# Shaping a minibinder for RNA 2',3'-cyclic phosphodiesterase

Our target is a bacterial RNA 2',3'-cyclic phosphodiesterase, an enzyme that opens cyclic phosphates at the ends of RNA.

Here is its sequence: MRTFIAINLDPEIKKALSLLIEELDKGHKNIKWVRHEGMHLTFKFLGEIGREKVPEIENVLKMISKNYESFSMKFKGTGSFPSGMKNPRVLWVGIEEEETLTALQAQLEGELEKLGFPRERRKFHAHLTLGRVKSLFNIKETLSLLEKYRDRDFGEMNAKKISFIQSTLKPTGAEYSILSEFELK

The site we are looking at is built from strands and loops. It is rich in arginine and lysine, with glutamates, phenylalanines and prolines among them. Facing it is a helical minibinder of 68 residues.

We start from this design: GLITFEQFKKEAEKDPKVADDFLEVFKFADEDGSGRLSEQQIMYYFEVLFGDDLKKFKAFRRVIKRIQ

A model of the two together, with the target as the first chain:
């Protein structure tokens, strides 16, 4: 089962992202925009795992949820991976650095390493994926529009739980099923 | 196991339609330039760059299987 660990977004944040996508999407079909149900803050992709791993991962998430208070997430700004105007692959909305989010992510990495999931070497960059670039056709127009929002405030939410999610890839895109959720303090 | 850039490149180039994309994944993931990455490191950056693409995911999984 293809799985990841994430925070699901409140409806008002998903609405704000959808409105931004409507402003950015000029009908060129060069970007595959994220669907409503695909809007997450992802902590870690676990890849394909056997069902026997599920209880071990859930025990880690339960322990982590007991260690951290719920916290505010603020969504601000836009950007791309790789950065710059030439060959972007992913368009995103930023999440302001937050002490609890950073600490939670760091502990999650450490605990999952004990279960055989290697640490990410790259610094964690909290973001929300807006879309993935399928073609560079008219990409400069899209990036120019995206730049207008580089300092835009897209709202905030209280992060109250961590979700363990299964992803199933279909020709039409990814489908998501919540395996379990764990409340923060 | 670590996967070297040369191992990955050799297998990725067997499918020219996706080879450039997959080499981009490896180079993006290889921050320190070691040329050696775990399957999980490569998979993570594949998910970041191409995570909803069923056809590329199937091709990527074939590349990884051929190396292992």
């Amino acid at each position: 089962m293809r799985t990841f660990i994430a925070i699901n977004l409140d409806p008002e944040i998903k609405k704000a992202l959808s409105l931004l996508i409507e402003e950015l999407d000029k009908g060129h079909k060069n970007i595959k925009w994220v669907r409503h149900e695909g809007m997450h803050l992802t902590f870690k992709f676990l890849g394909e795992i056997g069902r026997e791993k599920v209880p071990e991962i859930e025990n880690v998430l339960k322990m982590i949820s007991k260690n951290y208070e719920s916290f505010s997430m603020k969504f601000k700004g836009t950007g791309s991976f790789p950065s710059g105007m030439k060959n972007p692959r992913v368009l995103w909305v930023g999440i302001e650095e937050e002490e609890t989010l950073t600490a939670l992510q760091a502990q999650l990495e450490g605990e999952l390493e004990k279960l055989g999931f290697p640490r990410e070497r790259r610094k964690f960059h909290a973001h929300l994926t807006l879309g993935r670039v399928k073609s560079l056709f008219n990409i400069k127009e899209t990036l120019s529009l995206l730049e207008k929002y580089r300092d835009r405030d897209f709202g905030e939410m209280n992060a109250k739980k961590i979700s363990f999610i299964q992803s199933t890839l279909k020709p039409t895109g990814a489908e998501y099923s919540i395996l379990s959720e764990f409340e923060l303090k | 196991g670590l996967i070297t850039f040369e191992q990955f490149k050799k297998e990725a180039e067997k499918d020219p339609k996706v080879a450039d994309d997959f080499l981009e994944v490896f180079k993006f993931a290889d921050e320190d330039g070691s040329g050696r990455l775990s399957e999980q490191q490569i998979m993570y950056y594949f998910e970041v760059l191409f995570g909803d693409d069923l056809k590329k995911f199937k091709a990527f999984r074939r590349v990884i299987k051929r190396i292992q």

All the structures and binding effects here come from computational prediction, and none from measurement at the bench. Each variant makes one or more replacements in the binder and is compared with the current lead, the best design so far.

## 1. E31K

Let's begin with E31K, a charge reversal in a binder loop. Predicted binding is essentially unchanged. The glutamate lies against the target's Arg122 and forms a salt bridge with it. Lysine cannot make that bridge, but it still rests on the arginine, which suggests that this charge pair contributes little.

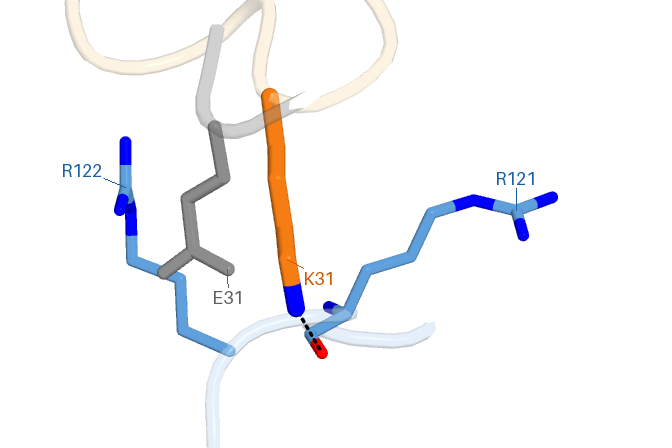
E31K beside target Arg121 and Arg122, with the old side chain in gray, the new one in orange and target residues in blue. The close-ups each come from a single predicted structure, whose polar contacts are dashed; the description keeps to bonds found in a majority of the models.

## 2. F28V and Y45K

Now take F28V in helix 2 together with Y45K in helix 3. The pair leaves predicted binding about where it was. Position 28 gives up a backbone hydrogen bond to target Arg122 and meets target Phe81. At position 45, the tyrosine's packing and hydrogen bonds with target Glu120 and Arg122 disappear, and lysine puts a positive charge near that arginine. Binder Leu49 also reaches Phe81, so gains and losses may be cancelling.

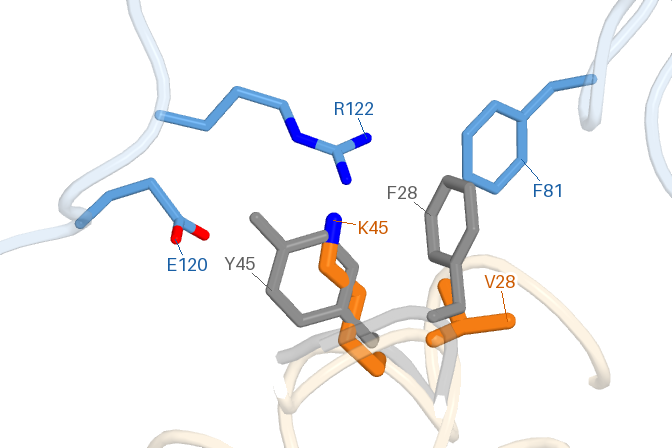
F28V and Y45K with target Phe81, Glu120 and Arg122.

## 3. D52Y

D52Y, in the loop after helix 3, makes no appreciable difference to predicted binding. The aspartate forms salt bridges with target Lys32 and Arg132, whereas tyrosine lies against those residues and Lys134. An aromatic ring can sit comfortably along the carbon stems of basic side chains, which may make up for the missing charge.

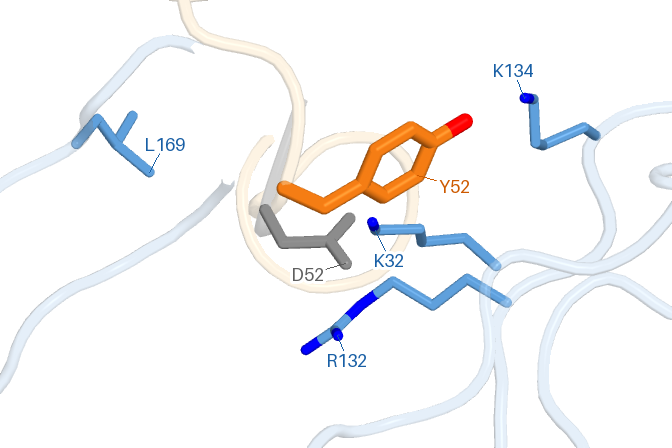
D52Y among target Lys32, Arg132, Lys134 and Leu169.

## 4. E24Q

With E24Q in helix 2, predicted binding holds steady. Glutamine turns the salt bridge with target Arg89 into a hydrogen bond. It also touches target Pro82 and hydrogen bonds to the backbone of target Asn87. A neutral amide of similar size seems an adequate substitute here.

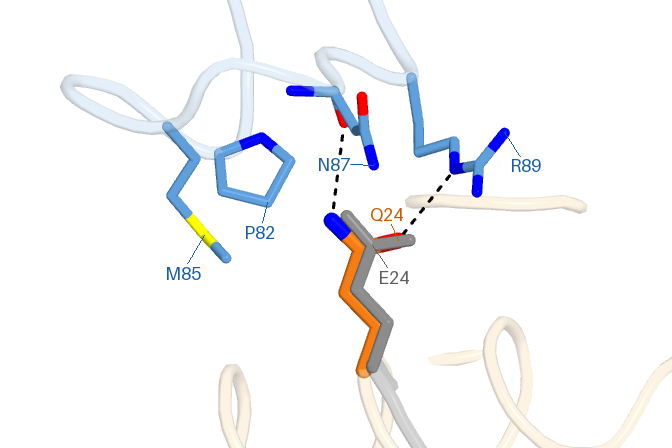
E24Q with target Pro82, Met85, Asn87 and Arg89.

## 5. R61V

Over in helix 4, R61V has little effect on predicted binding. The arginine leans on target Glu48 and pairs with its charge, while the short valine finds no lasting partner on the target. We can infer that this salt bridge is dispensable in the starting design.

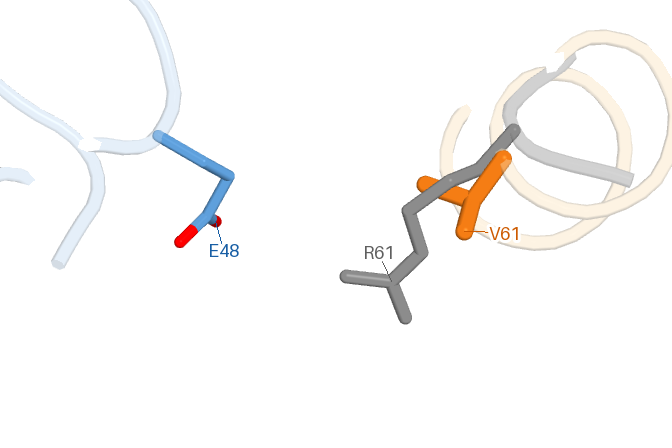
R61V opposite target Glu48.

## 6. Y44S

Next comes Y44S in helix 3, which is predicted to boost binding by a large margin. The tyrosine rests against target Phe45. Serine surrenders that contact and hydrogen bonds to target Glu120.

Notice what happens in the neighbouring binder loop. Ser34 and the backbone of Arg36 now hydrogen bond to target Arg121, and binder Leu37 settles against it, although binder Tyr45 loses a hydrogen bond to target Arg122. One reading is that the bulky ring keeps the binder from seating closely, and that a small polar side chain lets the loop engage. We carry Y44S forward in the current lead.

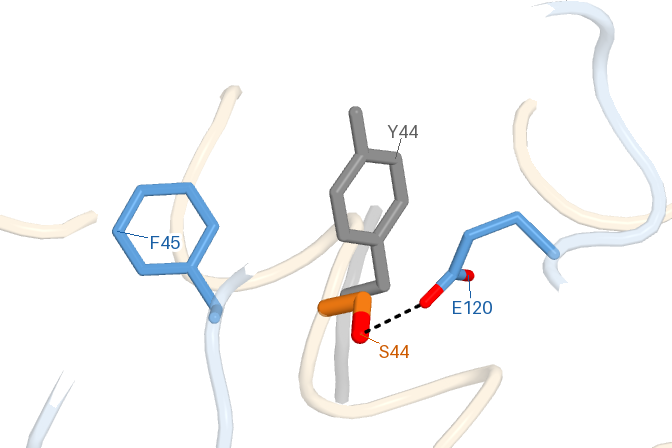
Y44S with target Phe45 and Glu120.

## 7. E31V and Y45M

On that background we combine E31V in the loop with Y45M in helix 3, and predicted binding is improved. Valine drops the salt bridge to target Arg122 but nestles against both Arg121 and Arg122. Methionine exchanges the tyrosine's contacts with target Glu120 and Arg122 for packing against target Phe81. Binder Leu49 joins it there, and binder Met43 meets target Phe45 and Gly47.

Better nonpolar coverage of the target's aromatic rings is a plausible reason, but neither replacement is tested alone, so we cannot divide the credit. Both become part of the current lead.

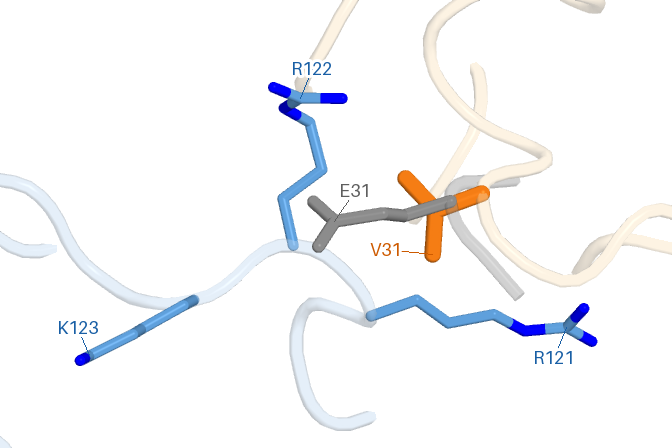
E31V beside target Arg121, Arg122 and Lys123.

## 8. M43Q and E47M

M43Q and E47M both fall in helix 3, and together they leave predicted binding unchanged. Glutamine stays against target Phe45 but lets go of Gly47. Methionine loses the glutamate's salt bridge with target Arg2, yet touches Arg2 and Phe45 and keeps the backbone hydrogen bond to target Arg132. Meanwhile, binder Asp52 switches a salt bridge from Arg132 to Arg2, perhaps compensating.

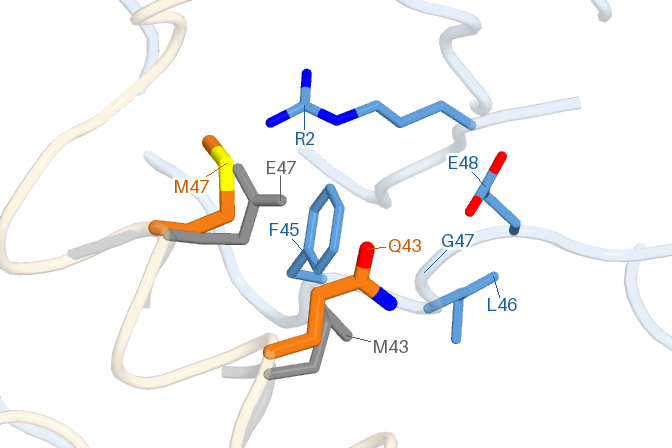
M43Q and E47M with target Arg2, Phe45, Leu46, Gly47 and Glu48.

## 9. F57Y

What about adding a hydroxyl in helix 4, with F57Y? Predicted binding stays level with the current lead. Either ring lies against target Arg2 and Leu169, and tyrosine converts the packing with target Glu48 into a hydrogen bond. That bond may gain little over bonding to water, and binder Met43 also slips away from target Phe45 and Gly47.

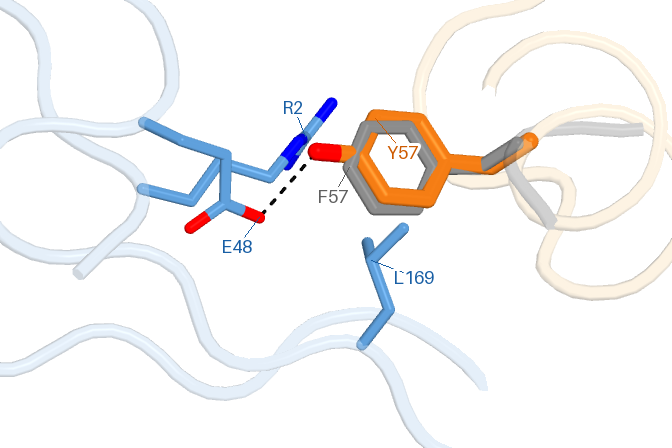
F57Y among target Arg2, Glu48 and Leu169.

## 10. D32G and E47R

This variant pairs D32G in the loop with E47R in helix 3, and predicted binding is about the same. Glycine loses the aspartate's salt bridge to target Arg121, and binder Ser34, Arg36 and Leu37 release that residue too. The new arginine brings like charge near target Arg2, but hydrogen bonds to target Thr42 and retains the contacts with target Phe45 and Arg132. Binder Asp52 pairs with Arg2. The contacts do not readily explain why the loop's losses cost so little.

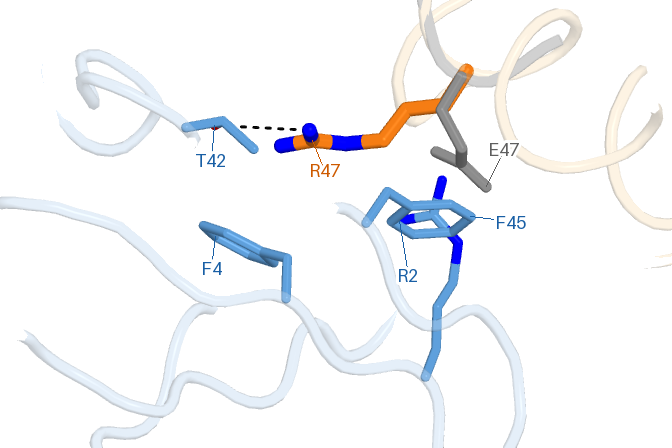
E47R with target Arg2, Phe4, Thr42 and Phe45.

## 11. F50Y

At the end of helix 3, F50Y is neutral for predicted binding. Phenylalanine lies against target Arg89, while tyrosine hydrogen bonds to it. Elsewhere, the salt bridge from binder Asp32 to target Arg121 disappears. Arginine can partner either a ring or a hydroxyl, and we see no clear preference here.

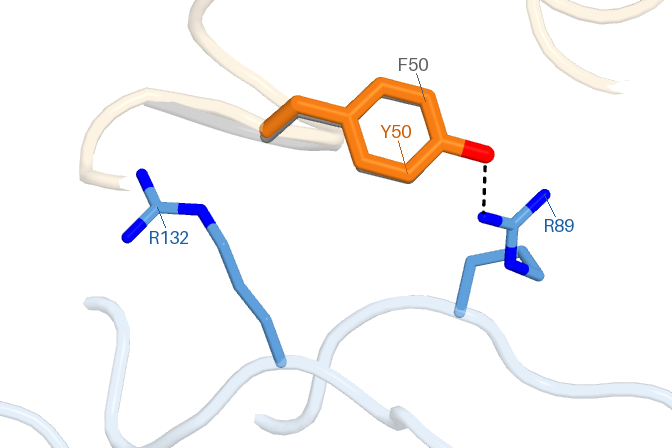
F50Y near target Arg89 and Arg132.

## 12. F28N

Back in helix 2, F28N produces no real shift in predicted binding. In the current lead, the phenylalanine touches target Phe81 and Pro82, and its backbone hydrogen bonds to target Arg122. The smaller, polar asparagine keeps only the Phe81 contact. Binder Val48 also comes against Phe81, which may offset the loss.

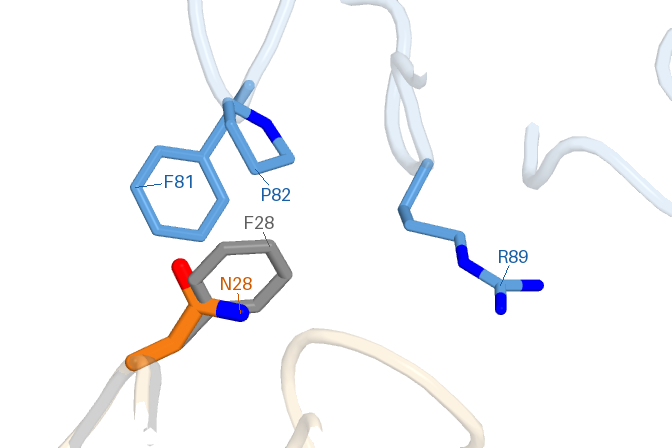
F28N with target Phe81, Pro82 and Arg89.

## 13. Q40H

When we make Q40H in helix 3, predicted binding is unchanged. Glutamine hydrogen bonds to the backbone of target Phe45 and touches target Pro118. Histidine stays on the proline and swaps the hydrogen bond for contact with target Leu46, apparently an even trade.

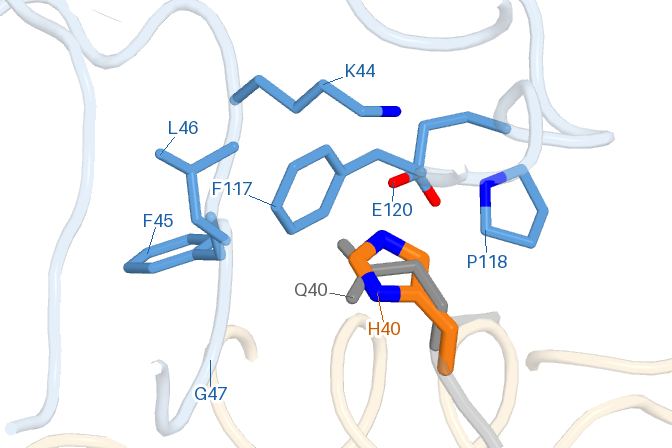
Q40H with target residues including Phe45, Leu46, Phe117 and Pro118.

## 14. R61K

R61K, in helix 4, is predicted to neither boost nor diminish binding appreciably. Lysine reproduces the arginine's packing and salt bridge with target Glu48. Recall that valine is also tolerated here in the starting design, so this position seems to ask little of its side chain.

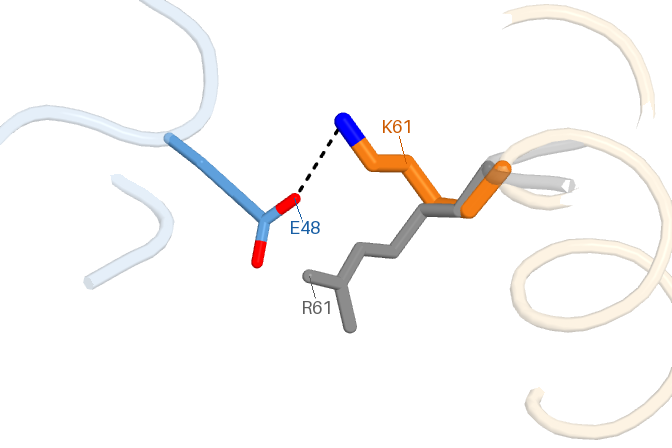
R61K opposite target Glu48.

## 15. E47W

E47W puts a large aromatic ring into helix 3, and predicted binding remains comparable. The salt bridge to target Arg2 goes, while tryptophan rests on target Thr42 and Phe45, and binder Asp52 again takes up Arg2. Every residue we have seen at position 47 preserves the Phe45 packing and the backbone hydrogen bond to target Arg132, so these may matter more than charge.

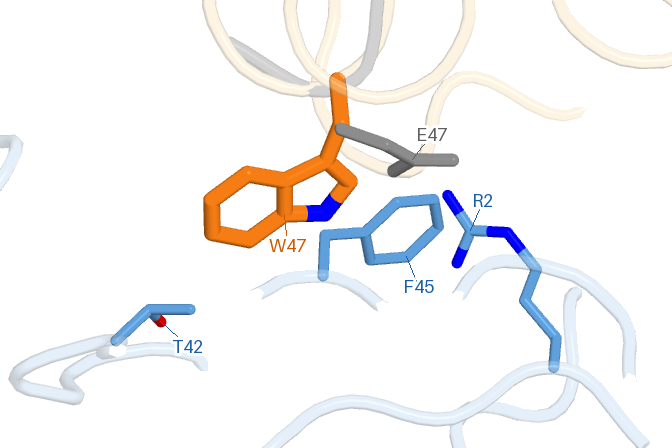
E47W with target Arg2, Thr42 and Phe45.

## 16. F28L

Now consider F28L in helix 2. Predicted binding is improved. Leucine keeps the packing against target Phe81 and Pro82, although the backbone hydrogen bond to target Arg122 is lost. No new contact accounts for the gain. Leucine may simply fit this nonpolar patch better than a rigid ring, while still reaching Pro82, which valine and asparagine do not. This variant becomes the current lead.

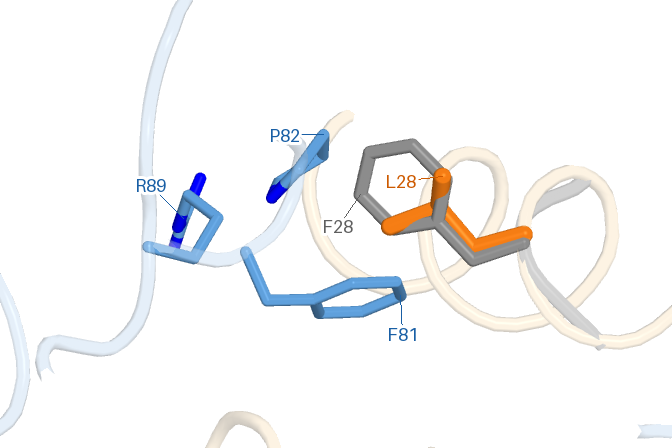
F28L with target Phe81, Pro82 and Arg89.

## The resulting design

The best design overall carries F28L, E31V, Y44S and Y45M, and its predicted binding is greatly improved over the start. The model places this interface with confidence.

Here is its sequence: GLITFEQFKKEAEKDPKVADDFLEVFKLADVDGSGRLSEQQIMSMFEVLFGDDLKKFKAFRRVIKRIQ

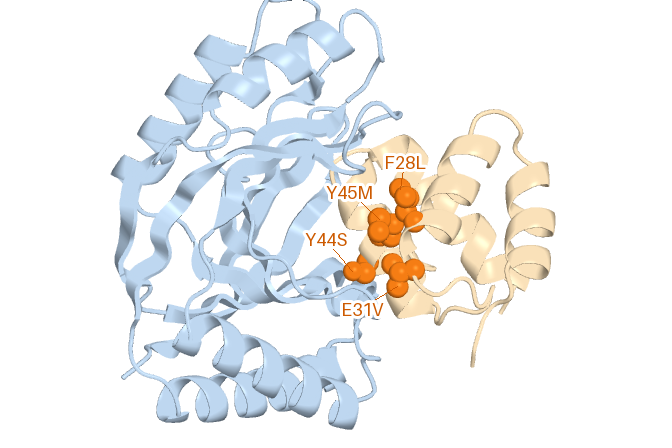
The whole final complex, with the target in pale blue, the binder in pale orange and the side chains that differ from the start as orange spheres.

## What this target wants from a binder

So what do the predictions favor? Most clearly, they favor the small, polar serine over tyrosine at binder position 44, facing target Glu120. They also favor medium-sized nonpolar side chains around target Phe81: leucine at binder position 28 and methionine at 45, alongside Leu49. The support for that methionine comes jointly with valine at 31, which lies against target Arg121 and Arg122.

The rest of the modelled interface includes backbone hydrogen bonds from binder positions 47 and 48 to target Arg132 and from 51 to target Arg2, with binder Leu54 and Phe57 against target Leu169. Acidic binder residues at 21, 24, 30, 32, 52 and 53 meet the site's positive charges, though those we see replaced prove dispensable. Positions 40, 47, 50, 57 and 61 accept the alternatives tried.

The predictions argue against a bulky ring at position 44, and against judging a replacement by its salt bridges or hydrogen bonds alone, since these often come and go with no net effect. Charged as this site is, what they appear to favor most is a close fit.